# Nanobody mutants against a Bartonella azoreductase

The target is the FMN-dependent NADH-azoreductase of an unclassified Bartonella.

Target sequence: MRLLHIKVSQDLEGSSSRKASAYLVDKLKALHPDISETIIDLAQNPLPHLDSAMITAIFTKPELRNEAQWELLKKSDELVDQLFNHEILVISSPIYNLGLPSVLKAWFDHVTRAGRTFAFKSDGTKTGLVHNLKAFCVFSTGSIFSAGPFVSDDQFTPYVRVALEYIGIKDLTNFRIEGTQDAKTRDTALAHGLKQIDHFFEV

Starting nanobody, numbered sequentially along the chain: QVQLAESGGGLVQPGGSLRLSCSASGGIISFFDFGWYRQAPGKQRELVASISAGSIGITNYADSVKGRFTISRDNVEKRVYLEMNNLKPEDTAVYYCNAESGLDQYWGQGTQVTVSS

Predicted structure:
């Protein structure tokens, strides 16, 4: 069983999302000792943004691509292959500015590929092509978005769900570490998130 | 089901021009990439021109036809065209229209193009 772990937080040593996703992966390994973990750390190894040359290469049929176009797509193709070659996906990310950190958005841009991760049928129906992948999203935020006055401000949670569904990943579980910048909740925010993970594994 | 039918083939002199047409019926063709393939006797079918789905319509050509062939599409009339200029004897082949959406692929029956001096 292969687990793909996407790490996003720019705080390599102190990140709540990194700590909680490590805890989740440890729980999963305890249940499935045969898990092989692949780590993609987007903070340390960011992806290039899509530019016009890369977009042109994407829409060029493979038979007509030149060597430069294949080189431009090499990393995107590797990321797509990883989605098809893994059974578990863990995304570990903070919320930045109400939404996705730019390095995580770039990952979504590289894996959302027409004819590879989604396609259209002749009747116009869109179909995601990444099947049988269980996704976990472990995310941290300074504010509280699960209840209260800021619920509608959260543009991270709905985006991740829709973007994963677009490529066929429908089995998504979220774990929240929220209130990390609030004096009343910051000292217990991680522990509350870890309790959510513990409860997921309880029968 | 998408159904494709080619027309506009024929006999032409070297240096001449032809315009191939592919009519498409069934389905929503604006979601399909279109391509023109050709197959000469005893050779493998090769892609010579493609045009992507959507409003952008990115076009690409095989090196052997660049600057001489132009692919275009008309989503309202549900047609795809191949303008072929400065034709050469080596362009002699059966030309096939292809529609592709990543899951589904459709082919026409082909139209013969013969360039004879």
């Amino acid at each position: 069983m292969r687990l793909l772990h996407i790490k996003v937080s720019q705080d390599l040593e102190g990140s709540s999302s990194r700590k909680a996703s490590a805890y989740l992966v440890d729980k999963l390994k305890a249940l499935h000792p045969d898990i092989s973990e692949t780590i993609i750390d987007l903070a340390q190894n960011p992806l290039p943004h899509l530019d016009s040359a890369m977009i042109t290469a994407i829409f060029t049929k493979p038979e007509l691509r030149n060597e430069a176009q294949w080189e431009l797509l090499k990393k995107s193709d590797e990321l797509v292959d990883q989605l098809f070659n893994h059974e578990i996906l863990v995304i570990s990310s903070p919320i930045y500015n109400l939404g996705l950190p730019s390095v995580l958005k770039a990952w979504f841009d590289h894996v959302t590929r027409a004819g590879r991760t989604f396609a259209f049928k002749s009747d116009g129906t869109k179909t995601g092509l990444v099947h049988n992948l269980k996704a976990f999203c472990v995310f941290s935020t300074g504010s509280i978005f699960s209840a209260g006055p800021f619920v509608s401000d959260d543009q991270f949670t709905p985006y991740v769900r829709v973007a994963l569904e677009y490529i066929g990943i429908k089995d998504l579980t979220n774990f929240r570490i929220e209130g990390t910048q609030d004096a009343k909740t910051r000292d217990t925010a991680l522990a509350h998130g870890l309790k959510q993970i513990d409860h997921f594994f309880e029968v | 089901q998408v159904q494709l039918a080619e027309s506009g083939g024929g006999l032409v002199q070297p240096g001449g021009s032809l315009r191939l047409s592919c009519s498409a019926s069934g389905g929503i063709i604006s979601f399909f990439d279109f391509g023109w393939y050709r197959q000469a006797p005893g050779k493998q079918r090769e892609l010579v021109a493609s045009i992507s789905a959507g409003s952008i319509g990115i076009t690409n050509y095989a090196d052997s036809v660049k600057g001489r062939f132009t692919i275009s599409r008309d989503n309202v009339e549900k047609r795809v065209y191949l303008e072929m200029n400065n034709l050469k004897p080596e362009d002699t082949a059966v030309y096939y229209c292809n529609a592709e959406s990543g899951l589904d692929q459709y082919w026409g029956q082909g139209t013969q193009v013969t360039v004879s001096s």

All structures and outcomes here are computed predictions, not experimental measurements.

## 1. Ser50 to Ile and Ile58 to Leu

The first mutant changes the nanobody's CDR2, taking Ser50 to Ile and Ile58 to Leu. The starting sequence, our working design, has no reliable placement on the target, so its residues have no assignable contacts. The pair ranks worse and is dropped. The mutant's placement is also uncertain, and neither mutation can be blamed alone.

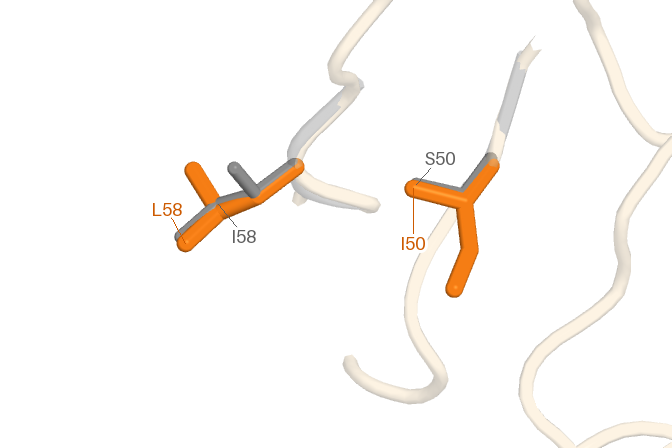
Ser50 to Ile and Ile58 to Leu, with the old binder overlaid on the new pose; old side chains are gray, new ones orange and target residues blue, though none is near enough to appear here. These views use one predicted model apiece and draw its polar contacts as dashes; only those that persist from model to model count as bonds in the text.

## 2. Ser52 to His

Ser52 to His puts an imidazole ring in place of a small CDR2 side chain with unknown partners. The mutation is predicted to be deleterious. No dependable interface emerges to explain why.

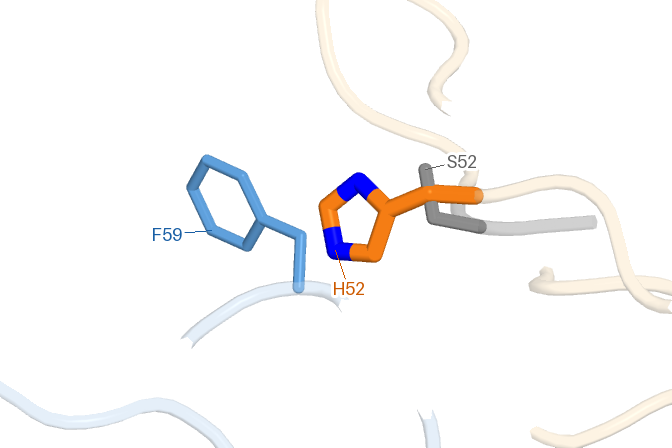
Ser52 to His, shown with target Phe59.

## 3. Ser101 to Met

In CDR3, Ser101 to Met trades a short polar side chain for a long, flexible, hydrophobic one. This mutant is expected to be a weaker binder than the working design. The position may prefer something small or polar, but the binding mode remains unresolved.

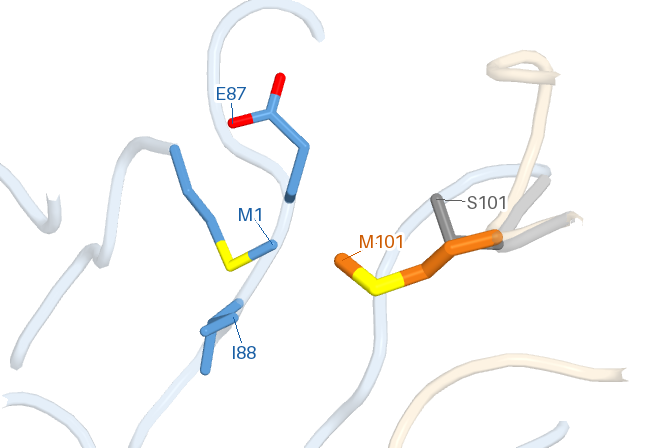
Ser101 to Met, with the old binder overlaid on the new pose and target Met1, Glu87 and Ile88 drawn.

## 4. Gly27 to Arg and Phe32 to Trp

Both mutations enlarge CDR1 residues: Gly27 to Arg adds a positive charge, and Phe32 to Trp widens an aromatic ring system. Together they rank worse. Without a trustworthy complex, the cause stays open.

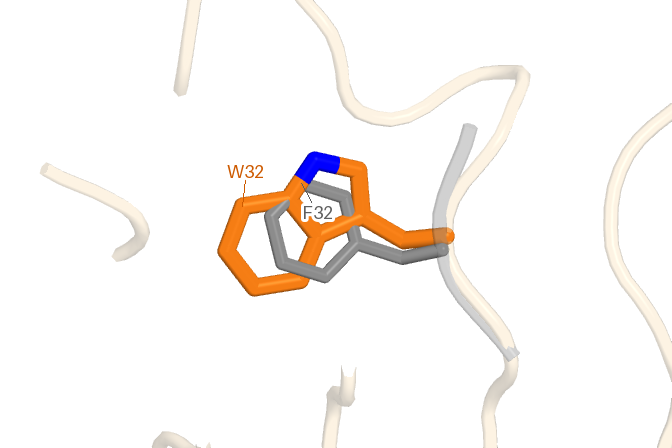
Phe32 to Trp, with the old binder overlaid on the new pose and no target residue near enough to draw.

## 5. Ser52 to Ala and Gly102 to Asp

Ser52 to Ala removes a hydroxyl from CDR2, while Gly102 to Asp adds a carboxylate to CDR3. The prediction for the combination is deleterious. The nanobody still has no settled position, and the two effects cannot be separated.

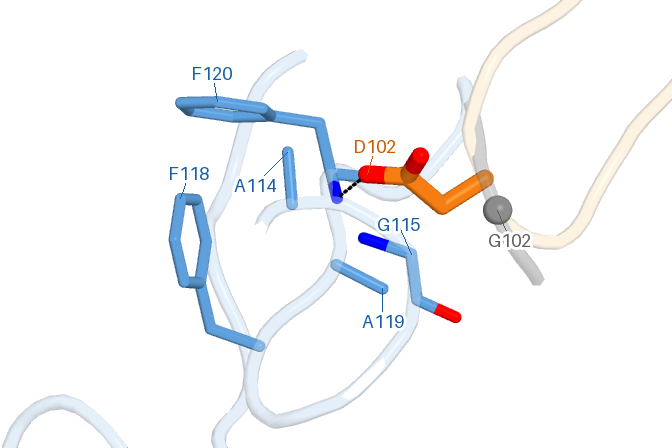
Gly102 to Asp, shown with target Ala114, Gly115, Phe118, Ala119 and Phe120.

## 6. Gly102 to Gln

Gly102 to Gln changes the same CDR3 glycine alone, this time without a charge. It ranks worse than the working design. There are no reliable contacts to inspect, but both mutants that replace this glycine lose ground, so the loop may need its flexibility or small size.

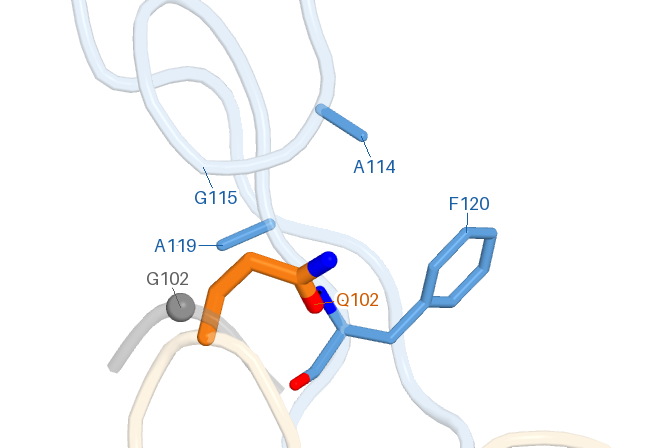
Gly102 to Gln, shown with target Ala114, Gly115, Ala119 and Phe120.

## 7. Ser50 to Arg

Back in CDR2, Ser50 to Arg installs a long, positively charged side chain. A weaker binder is expected, and the starting sequence remains the working design. The modelled complex is too uncertain to say whether charge or bulk is responsible.

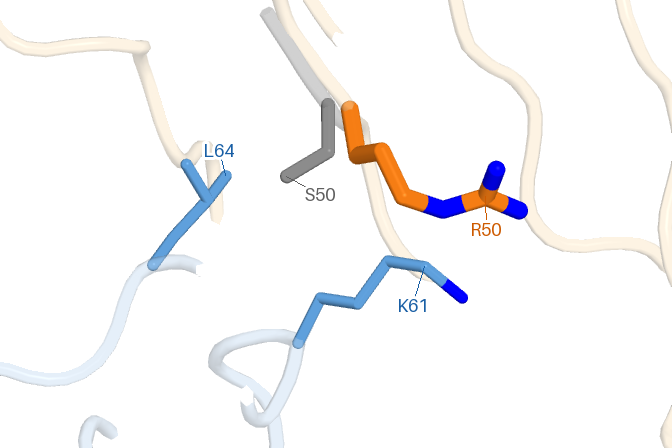
Ser50 to Arg, shown with target Lys61 and Leu64.

## 8. Ser50 to Gln

Ser50 to Gln gives that same position, whose serine has no assignable partners, a neutral amide. The mutant ranks better and becomes the working design.

The nanobody now adopts a well-defined pose. Its Gln50 hydrogen-bonds to the backbone of target Phe59 and Lys61 and lies against Thr60 and Lys61. An amide can both donate and accept hydrogen bonds, and it probably suits this stretch by reaching farther than serine. Isoleucine offers no polar group, and arginine would bring a positive charge close to the target's lysine.

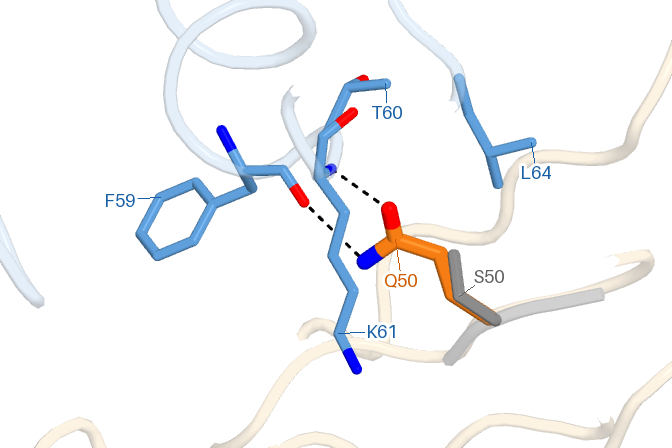
Ser50 to Gln, shown with target Phe59, Thr60, Lys61 and Leu64.

## 9. Tyr106 to Ser

Tyr106 to Ser removes a CDR3 ring that rests against target Ser122. The mutation is predicted to be neutral, and the working design keeps its tyrosine. Ser106 makes no lasting target contact, but the nanobody's Asp104 gains a hydrogen bond to Ser122. Either that bond compensates or the ring contributes little.

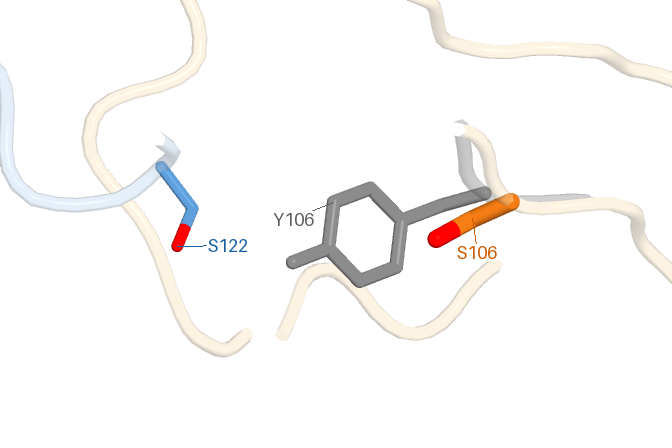
Tyr106 to Ser, shown with target Ser122.

## 10. Leu103 to Asp

Leu103 to Asp alters a CDR3 side chain that sits against target Ala119, Lys121 and Thr127. This mutant ranks worse and is set aside. The well-defined pose disappears with the leucine. Those strand residues probably present a mostly nonpolar patch, including the lysine's hydrocarbon stem, where a carboxylate would be costly to desolvate.

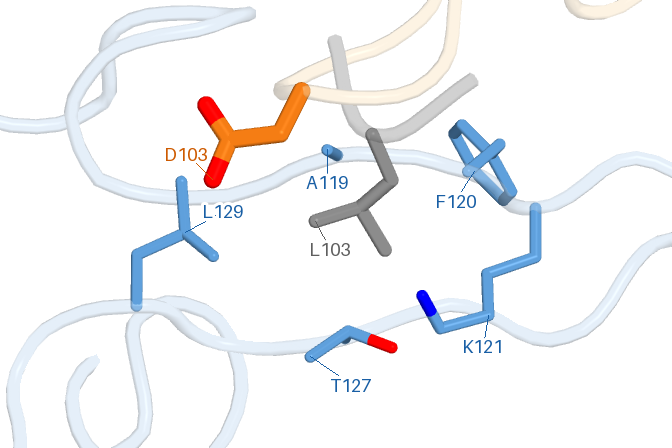
Leu103 to Asp, shown with target Ala119, Phe120, Lys121, Thr127 and Leu129.

## 11. Leu103 to Ile

Leu103 to Ile moves the branch point of the side chain touching target Ala119, Lys121 and Thr127. The ranking is essentially unchanged, so leucine stays. Isoleucine keeps Ala119 and Lys121 and meets Leu129 instead of Thr127, while the nanobody's Asn98 loses a hydrogen bond to target Lys61. Taken with the aspartate mutant, this suggests that hydrophobicity matters more here than exact shape.

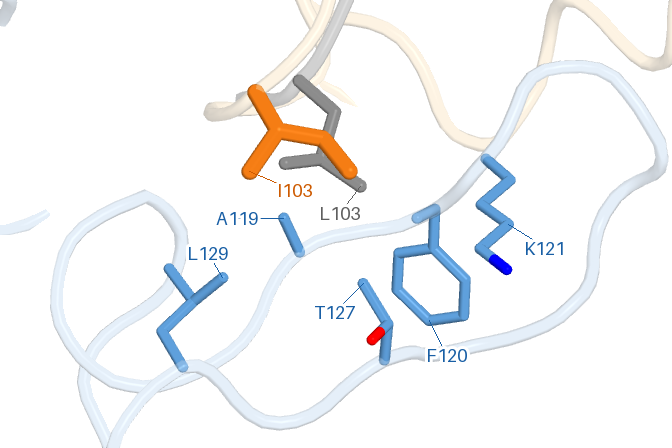
Leu103 to Ile, shown with target Ala119, Phe120, Lys121, Thr127 and Leu129.

## 12. Ser101 to Phe

Ser101 to Phe replaces a CDR3 serine that lies against target Phe120, pairs with it backbone to backbone, and makes a further hydrogen bond to its main chain. The mutant is expected to be a much weaker binder and is dropped.

No reliable pose survives. Phenylalanine lacks the hydroxyl, and its ring probably cannot fit where the two backbones approach so closely. The earlier result with methionine agrees with that reading.

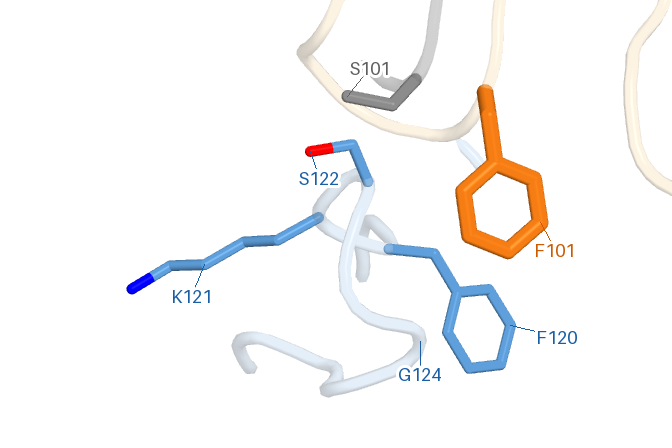
Ser101 to Phe, shown with target Phe120, Lys121, Ser122 and Gly124.

## 13. Phe31 to Val

In CDR1, Phe31 to Val shrinks a hydrophobic residue that touches target Phe120 and Gly124. The mutation is predicted to be beneficial and joins Gln50 in the working design.

Valine touches the same target residues, and the hydrogen bond from the nanobody's Asn98 to target Lys61 is lost. These contacts do not explain the gain, although a compact side chain may settle more easily beside Phe120.

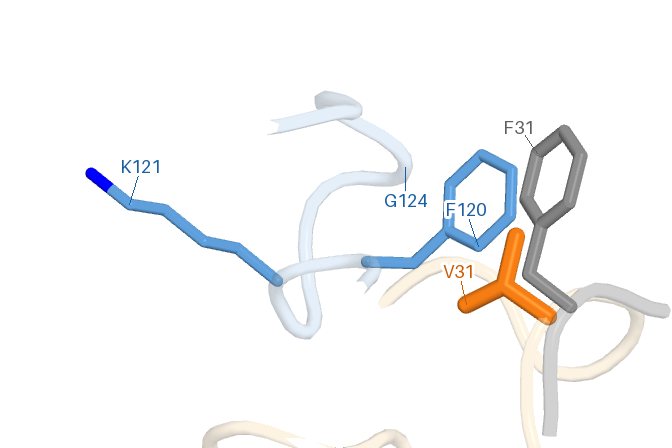
Phe31 to Val, shown with target Phe120, Lys121 and Gly124.

## 14. Ser52 to Ala and Glu100 to Asp

Ser52 to Ala changes a CDR2 residue in contact with target Phe59, and Glu100 to Asp shortens a CDR3 side chain that forms a salt bridge with target Lys61. The pair ranks far better, and both mutations are carried forward.

Ala52 still meets Phe59, and Asp100 keeps the salt bridge. Elsewhere on the nanobody, Asp33 now touches Lys61, Leu103 gains both packing and a backbone-to-backbone hydrogen bond with target Phe120, and Gln50 loses contact with target Leu64. A methyl group may suit the aromatic ring better than a hydroxyl, and a shorter acid may draw CDR3 closer. Neither can take the credit alone: Asp100 is never tested by itself, and Ala52 also appears in the deleterious pairing with Asp102.

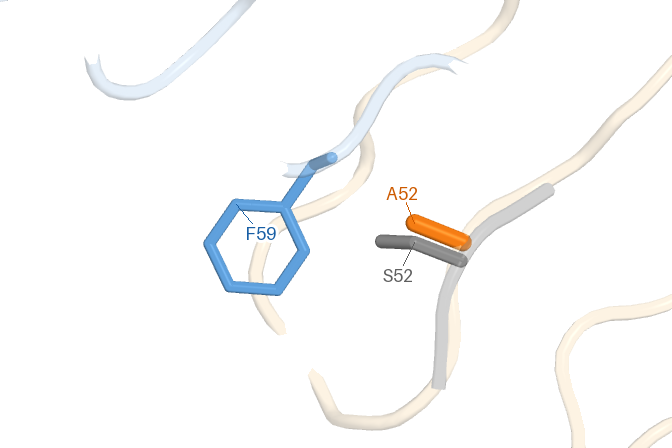
Ser52 to Ala, shown with target Phe59.

## 15. Ile28 to Leu and Gln50 to Asn

This mutant combines Ile28 to Leu in CDR1 with Gln50 to Asn in CDR2. Ile28 shares a main-chain hydrogen bond with target Ser122 and touches Asp123 and Gly124. Gln50 bonds to the backbone of target Phe59 and Lys61 and rests on Thr60 and Lys61. The mutant ranks about level with the working design, which stays as it is.

Leu28 keeps the main-chain bond and Gly124 but loses Asp123. Asn50 only touches Lys61, without the hydrogen bonds, while the nanobody's Asp33 gains a salt bridge to that lysine. The bridge may offset the losses, and glutamine's bonds appear dispensable in this background.

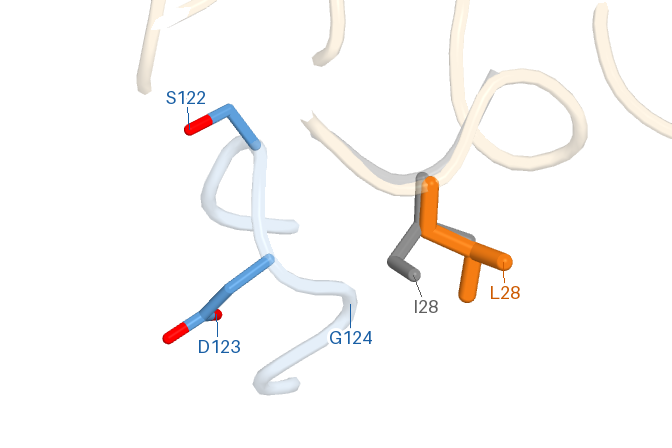
Ile28 to Leu, shown with target Ser122, Asp123 and Gly124.

## The final design and what the target wants

The best design overall comes from mutant 14 and carries Phe31 to Val, Ser50 to Gln, Ser52 to Ala and Glu100 to Asp. It ranks far better than the start, and its interface is predicted with confidence.

Final sequence: QVQLAESGGGLVQPGGSLRLSCSASGGIISVFDFGWYRQAPGKQRELVAQIAAGSIGITNYADSVKGRFTISRDNVEKRVYLEMNNLKPEDTAVYYCNADSGLDQYWGQGTQVTVSS

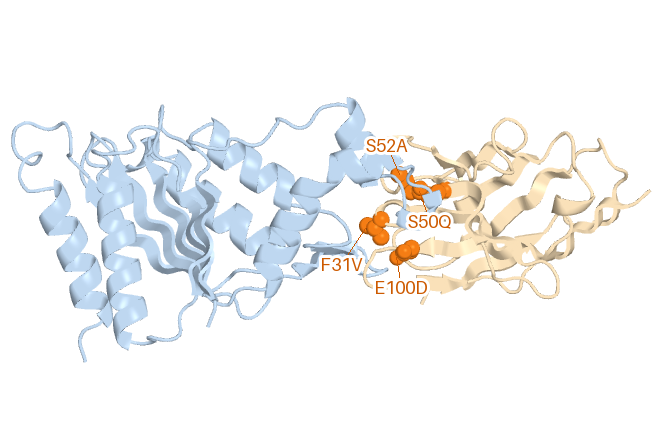
The whole final complex, with the target pale blue, the nanobody pale orange and the side chains that differ from the start as orange spheres.

The predictions favor a binder that engages two patches. Around target Phe59 and Lys61, they favor a neutral amide at nanobody position 50 and an acid at 100 to pair with the lysine, with Asp33 alongside. The best-ranked combination has Asp100 together with a small Ala52. The nanobody's Ala52, Ile56 and Ile58 give Phe59 nonpolar company. From the framework, Leu47 contacts target Lys61, Glu63 and Leu64, and Asn60 hydrogen-bonds to target Thr60.

Along target Ala119 to Thr127, the predictions favor backbone pairing: the nanobody's Ser101 and Leu103 with Phe120, and its Ile28 with Ser122. Position 101 does best as a small serine, 103 as a hydrophobic leucine or isoleucine, and 31 as valine rather than phenylalanine. The nanobody's Phe32, Asp104 and Tyr106 gather around Ser122, although the tyrosine appears replaceable where tested.

The predictions argue most clearly against bulk at 101 and an acid at 103. With less structural support, they also disfavor arginine at 50, histidine at 52 and replacing Gly102.